The target is polynucleotide kinase, or possibly one domain of it.

Target sequence: MLLVEISNTPVIFLDIDGVLNSSISHHHAPDSEKLFFGGDWVYKPLLQAFQNFLKPSPIMIVGVSSWFSVRNEMENVQIMTGLGLIDRFLGTTDFTGGGLSRGNSVLRFVEKI

Starting minibinder: MPDMTPEEIIEQLAKIFFKDKTKIIKEKKDGKTIYRLKSKDGNFILAIVDKGRLIIFLSSPFN

Predicted starting complex, target first:
């Protein structure tokens, strides 16, 4: 498990599906409002709002989505570059080790720290 | 970001990502401060302050 040891620097562990997109809320958005990475996509207005929030901040990002686990390191760099987040990208981690769901893994991580 | 509290950060993230939200629930446990916030759609922010470090999980609900 990759942990970021940056004192006083905030870190977001960022999921993509359900966060930067939503099949419920953004399903009907026109393709011009979606940024595609193969068959995967994010909703551009939401991405831009997130980028604008991050711009004045030192917040760094660790990826925790299946988007990153199904791809190699170069592809993940290309994704984060396309999202405009590469300058904040520290790497990825897998919270679903040992067959645990994402949420159980997050709760277990919280209990250990 | 020394001019923003953890609550302010969490509220701004919720403003970006959530349509409707529950109230922020704050809990202190074992020297950590834990913040929880959930949307009506079940997405959540879980933030932890420990020894001056702020770690934020921005995720969708359990399967």
């Amino acid at each position: 498990m990759l942990l970021v040891e940056i004192s006083n620097t905030p870190v977001i562990f960022l999921d993509i599906d359900g966060v930067l997109n939503s099949s419920i809320s953004h399903h009907h958005a026109p393709d011009s409002e979606k940024l595609f990475f193969g068959g995967d996509w994010v909703y551009k207005p939401l991405l831009q709002a997130f980028q604008n929030f991050l711009k004045p901040s030192p917040i760094m990002i660790v990826g925790v989505s299946s988007w990153f686990s199904v791809r190699n390191e170069m592809e993940n760099v290309q994704i984060m570059t396309g999202l405009g987040l590469i300058d904040r990208f520290l790497g990825t981690t897998d919270f679903t080790g040992g067959g645990l769901s994402r949420g159980n893994s997050v709760l277990r991580f919280v209990e250990k720290i | 970001m020394p001019d923003m509290t953890p609550e302010e950060i969490i509220e701004q993230l919720a403003k970006i990502f959530f349509k409707d939200k529950t109230k922020i629930i704050k809990e202190k446990k074992d020297g950590k401060t834990i913040y929880r916030l959930k949307s009506k759609d079940g997405n959540f922010i879980l933030a932890i302050v420990d020894k001056g470090r702020l770690i934020i999980f921005l995720s969708s609900p359990f399967n």

All structures and outcomes here come from a structural model, so they are plausible predictions that no experiment has checked.

Q: In round 1, what do the binder mutations I16S and I34L do?

A: The predicted effect is negative. In the binder's helix, I16 rests against the target's A49, F50 and F53, whereas serine only grazes A49 and F53. L34, on the second strand, gains contact with target L107, but this probably cannot offset a small polar residue facing a hydrophobic patch. The starting design remains the reference, the best so far, on which each round builds.

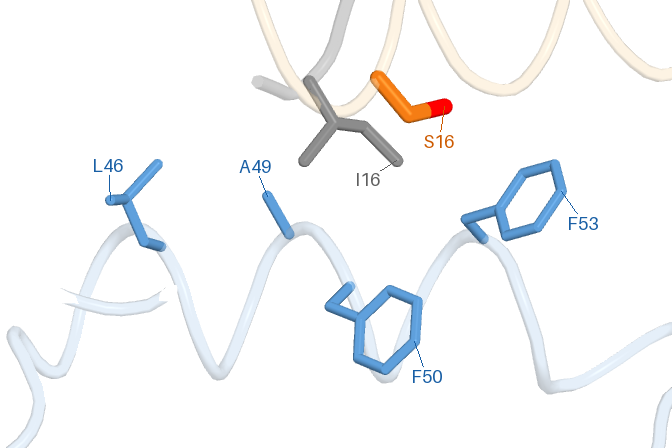
I16S beside target A49, F50 and F53, with the old side chain gray, the new one orange and target residues blue. In every panel, a dashed line is a polar contact in that particular model; the text goes by what most predictions agree on, which may be fewer bonds.

Q: How does round 2 fare with F17Y and I56F?

A: Its predicted effect is negative. Helix residue F17 nestles among the target's V19, L20, L46 and F50. Tyrosine loses L20, and its hydroxyl may suit these oily surroundings poorly. On the binder's fourth strand, F56 keeps isoleucine's contact with target I12 and its backbone hydrogen bonds to V11 and F13.

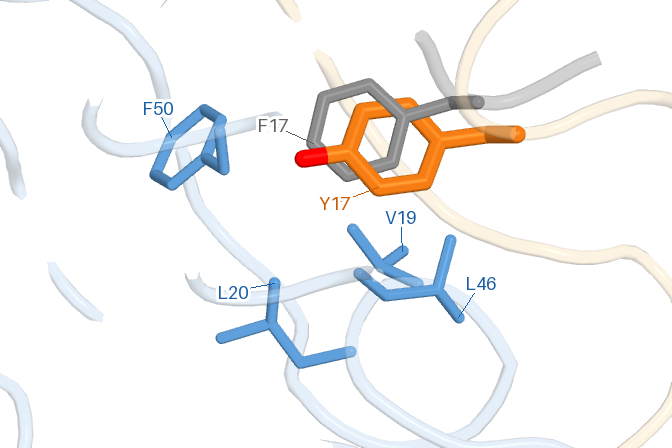
F17Y with target V19, L20, L46 and F50.

Q: What comes of D50H and S59K in round 3?

A: The predicted effect is positive. On the third strand, D50 has no lasting contact, while histidine lies against target V110, plausibly a better neighbor for a ring than for a charge. On the fourth, K59 gives up serine's hydrogen bond to target D15 but stays loosely near that opposite charge. Binder K51 also gains a salt bridge to target E111. Neither mutation can be credited alone, and both enter the reference.

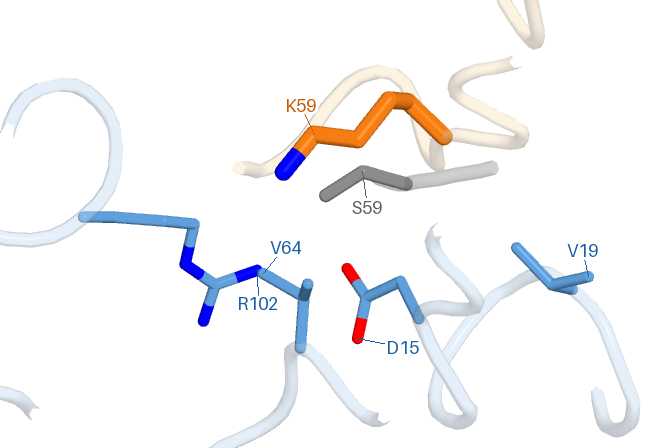
S59K with target D15, V19, V64 and R102.

Q: Round 4 brings K51F and R53Y. What happens?

A: The predicted effect is negative. Loop residue K51 loses its salt bridge to target E111 and its backbone bond to N8, and phenylalanine finds no partner. At the start of the fourth strand, Y53 leans on target S7 in place of arginine's contacts with N8, T9 and V11. The binder also shifts, which makes the cause hard to locate.

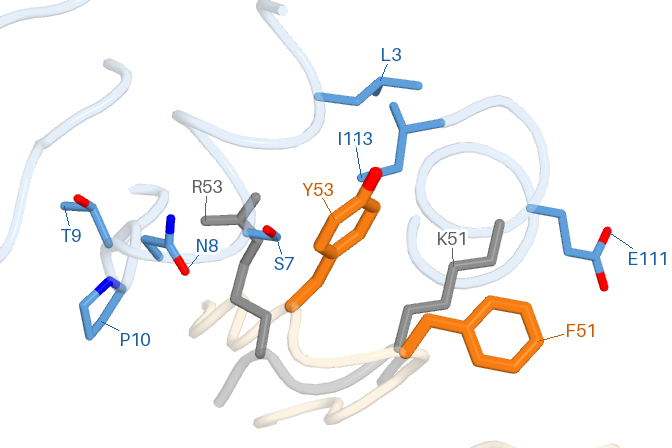
K51F and R53Y with target S7, N8, T9 and E111.

Q: And L13A with R53T, in round 5?

A: Here the predicted effect is strongly negative. Helix residue L13 reaches the target's I12, F50 and F53, but alanine reaches only F53, likely leaving a hydrophobic gap. Neighboring I16 loses target F50 too. Binder T53 trades arginine's contacts for a hydrogen bond to the backbone of target S7.

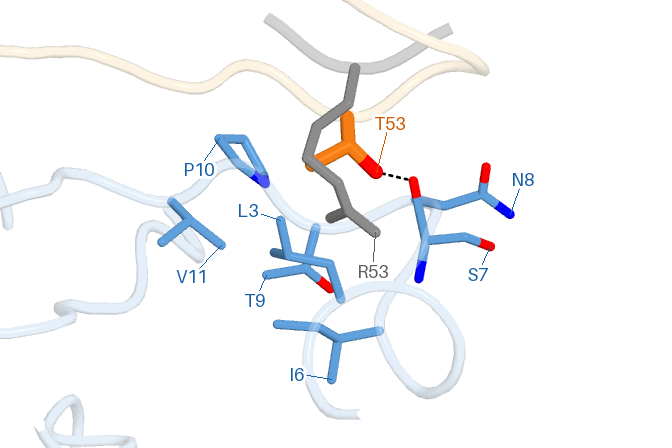
R53T with target S7, N8, T9 and V11.

Q: What follows from P6G and F17H in round 6?

A: The pair has a negative predicted effect. Glycine removes proline's contact with target I6 and may loosen the start of the helix. H17 hydrogen-bonds to the backbone of target V19 but loses L20 and L46, suggesting that a smaller, polar ring fills this site less well.

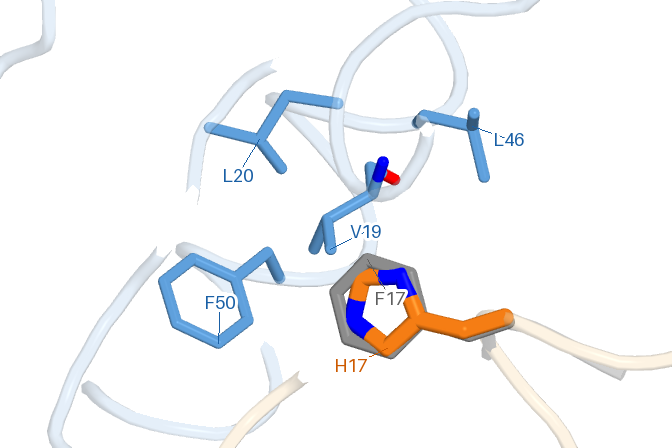
F17H with target V19, L20, L46 and F50.

Q: Where do E7F and Y35L lead in round 7?

A: To a negative predicted effect. Neither position, in the helix and second strand respectively, holds the target before or after. Binder L58 loses its backbone bond to target D15, but the contacts do not explain why.

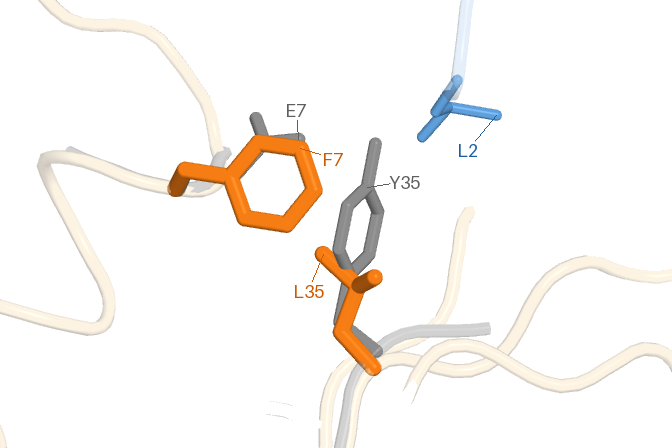
E7F and Y35L with target L2.

Q: How do F17M and I56Y behave in round 8?

A: The predicted effect is severely negative, and the model cannot place the binder reliably. New contacts therefore cannot be read. Flexible methionine replaces the ring beside target V19, L20, L46 and F50, while bulky tyrosine replaces the isoleucine beside I12, so two hydrophobic anchors may be disturbed together.

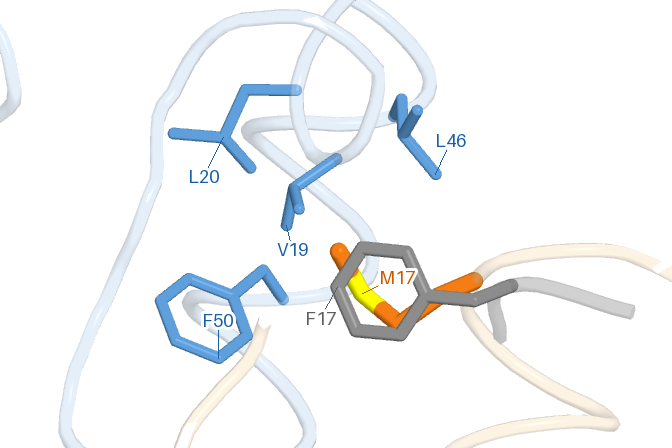
F17M with target V19, L20, L46 and F50.

Q: What about round 9, with I9M and R53N?

A: The predicted effect comes out negative. Like isoleucine, helix residue M9 only brushes the target's P10, F53 and I59. N53 loses arginine's hydrogen bond to the backbone of target T9. Nearby, binder L13 loses target I12 and binder I16 loses target F50, so a less snug helix may be responsible.

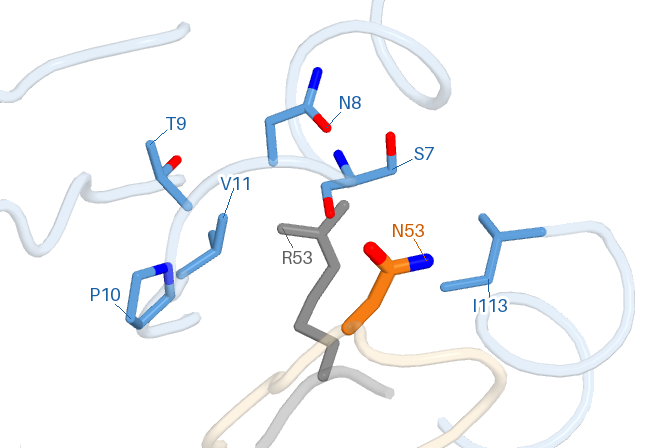
R53N with target S7, N8, T9 and V11.

Q: What do G52K and N63S do in round 10?

A: The predicted effect is neutral. Loop residue K52 keeps glycine's backbone bonds to target S7 and N8 and adds contact with E5. At the binder's tail, S63 retains the hydrogen bond to target D15 and adds one to the backbone of D17. These exposed additions seem to matter little, and the reference stands.

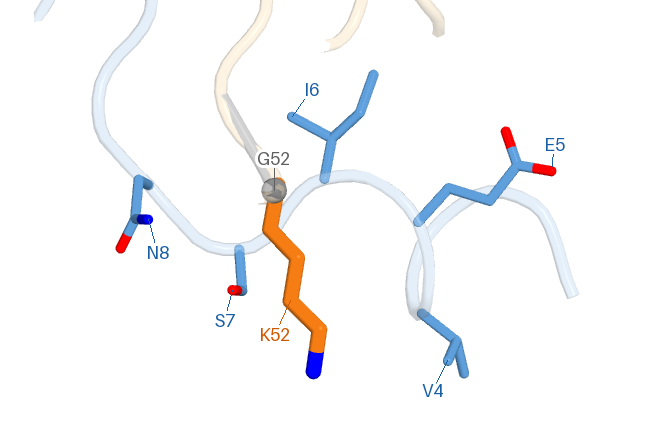
G52K with target E5, S7 and N8.

Q: Round 11 tries L54R and S60Q. With what result?

A: A strongly negative predicted effect. On the fourth strand, R54 keeps the backbone bond to target V11, touches P10 and hydrogen-bonds to the backbone of N8, yet it puts a charge where leucine may help seal the interface. In the following loop, Q60 loses serine's contact with target G18, perhaps for lack of room.

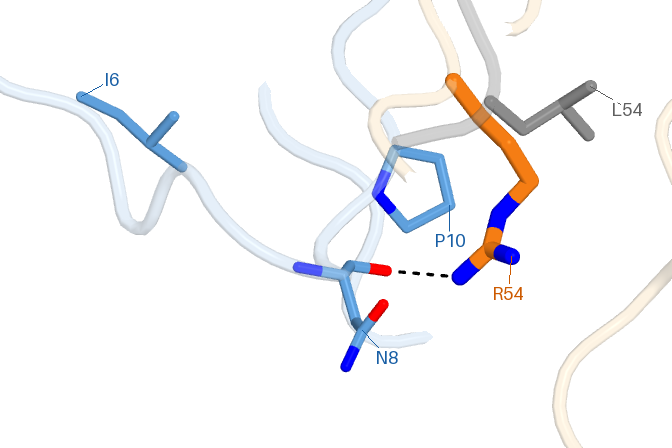
L54R with target I6, N8 and P10.

Q: How does round 12 turn out with I56Y and L58M?

A: The predicted effect is again strongly negative. I56 and L58 pair their backbones with the target's V11, F13 and D15, as in a shared sheet. That pairing disappears as the binder shifts: Y56 lies against target F13 and V106, and M58 merely skims F13 and R102. I56Y also appears in round 8, so tyrosine is suspect, though never tested alone.

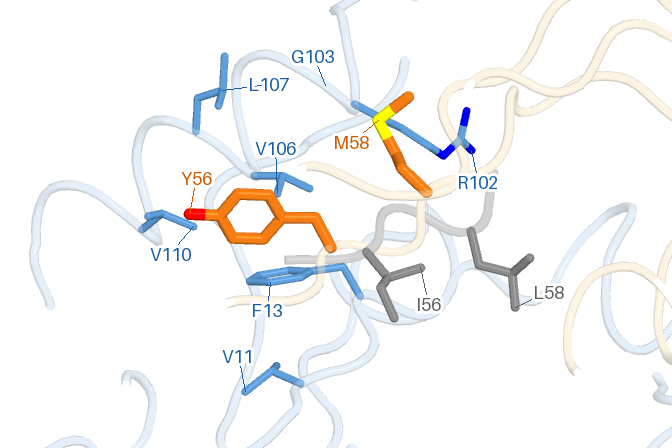
I56Y and L58M with target V11, F13, R102 and V106, the old binder overlaid on the new pose.

Q: What happens with D3Y and R53T in round 13?

A: The predicted effect is negligible, so the reference is unchanged. Position 3, in the opening loop, stays clear of the target, and T53 keeps only faint contact with target N8 and T9. Arginine thus appears dispensable, which points to L13A as the likelier cause of the drop in round 5.

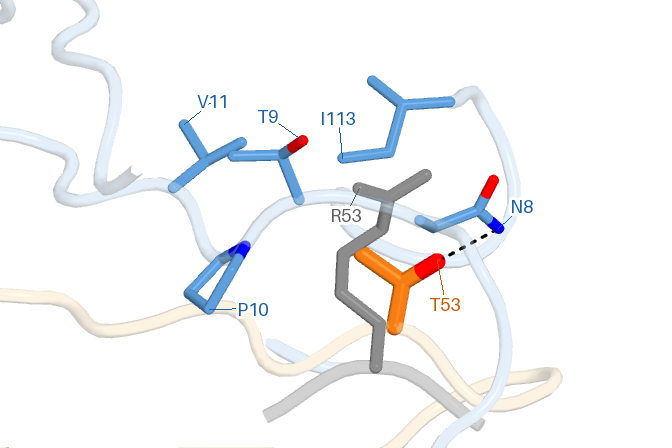
R53T with target N8, T9 and V11.

Q: What do V49T and N63T bring in round 14?

A: A negative predicted effect. T49, on the third strand, loses valine's faint contact with target E5, while T63 keeps the hydrogen bond to D15. The salt bridge from binder K51 to target E111 goes, but it also goes in the neutral round 13, so the cause is unclear.

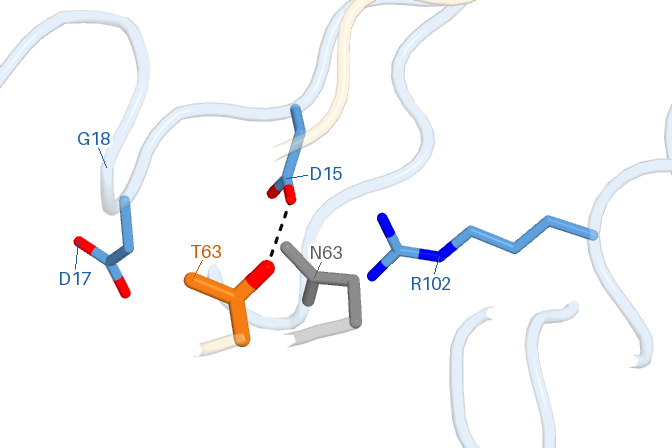
N63T with target D15, D17 and G18, the old binder overlaid on the new pose.

Q: In round 15, what is the effect of A47G and F62N?

A: The predicted effect is positive. Neither position, on the third strand and tail respectively, has a lasting target contact before or after. Elsewhere, binder I9, L54 and L58 gain the target's I59, P10 and L14 respectively, so the benefit may be indirect, through closer hydrophobic seating. Both mutations join the reference.

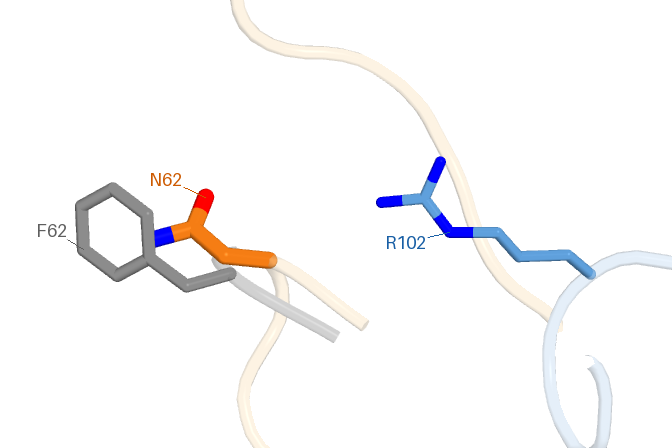
F62N with target R102.

Q: How do I9L and L54H fare in round 16?

A: Their predicted effect is strongly negative. I9 now spans the target's P10, F53 and I59, whereas leucine keeps only F53, suggesting that shape matters. H54 preserves contact with target P10 and the backbone bond to V11 but, like arginine earlier, makes this position more polar.

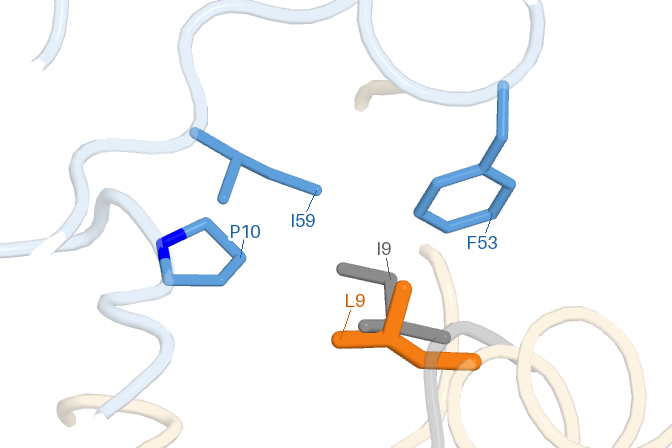
I9L with target P10, F53 and I59.

Q: What of I56L and F57I in round 17?

A: The predicted effect is negative. L56 retains isoleucine's contacts. Next along the strand, F57 covers the target's L100, V106, F109 and V110, while isoleucine reaches only V106, probably too small to bridge the patch.

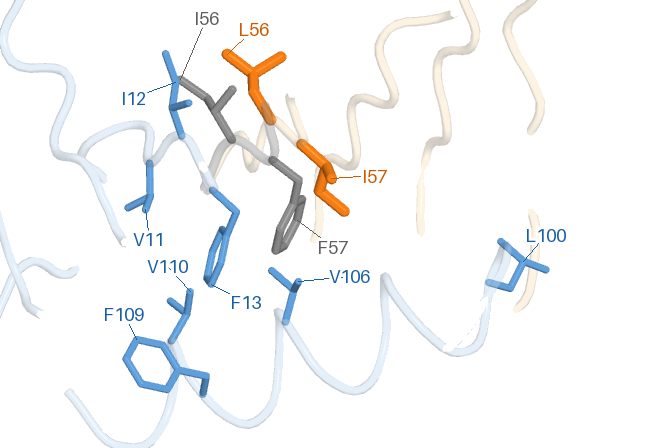
I56L and F57I with target I12, L100, V106, F109 and V110.

Q: Which design is best overall?

A: The round 15 design, carrying A47G, D50H, S59K and F62N. It is predicted to be far better than the start, with a confidently modelled interface.

Its sequence: MPDMTPEEIIEQLAKIFFKDKTKIIKEKKDGKTIYRLKSKDGNFILGIVHKGRLIIFLKSPNN

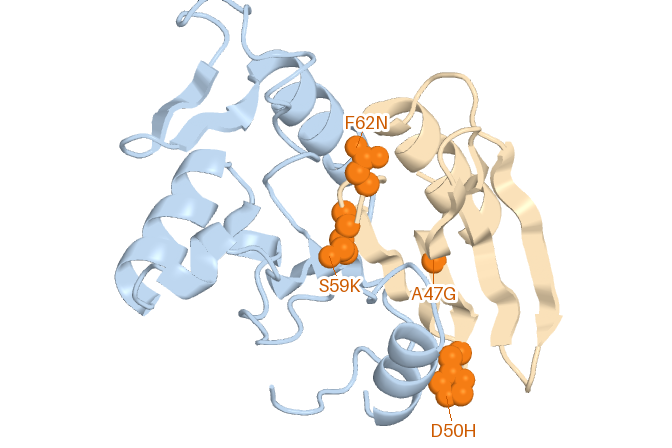
The final complex, with the target pale blue, the binder pale orange and side chains that differ from the start as orange spheres.

Q: What does this target want from a binder?

A: The predictions favor a strand that pairs its backbone with target V11, F13 and D15, with hydrophobic side chains on both faces: L54 by target P10, I56 by I12, L58 by L14 and F50, and a broad ring at 57 over V106 and F109. Alongside, they favor a helix setting I9, L13 and I16 against target F53 and its neighbors, and F17 among V19, L20, L46 and F50. Binder H50 and K59 are favored together, as are G47 and N62, while positions 52 and 53 appear more forgiving.

Since mutations come in pairs, individual blame is inferred. The predictions argue against shrinking positions 13, 16 or 57, adding polarity at 17 or 54, and placing tyrosine at 56. Extra hydrogen bonds at the edges do not appear to make up for lost hydrophobic fit.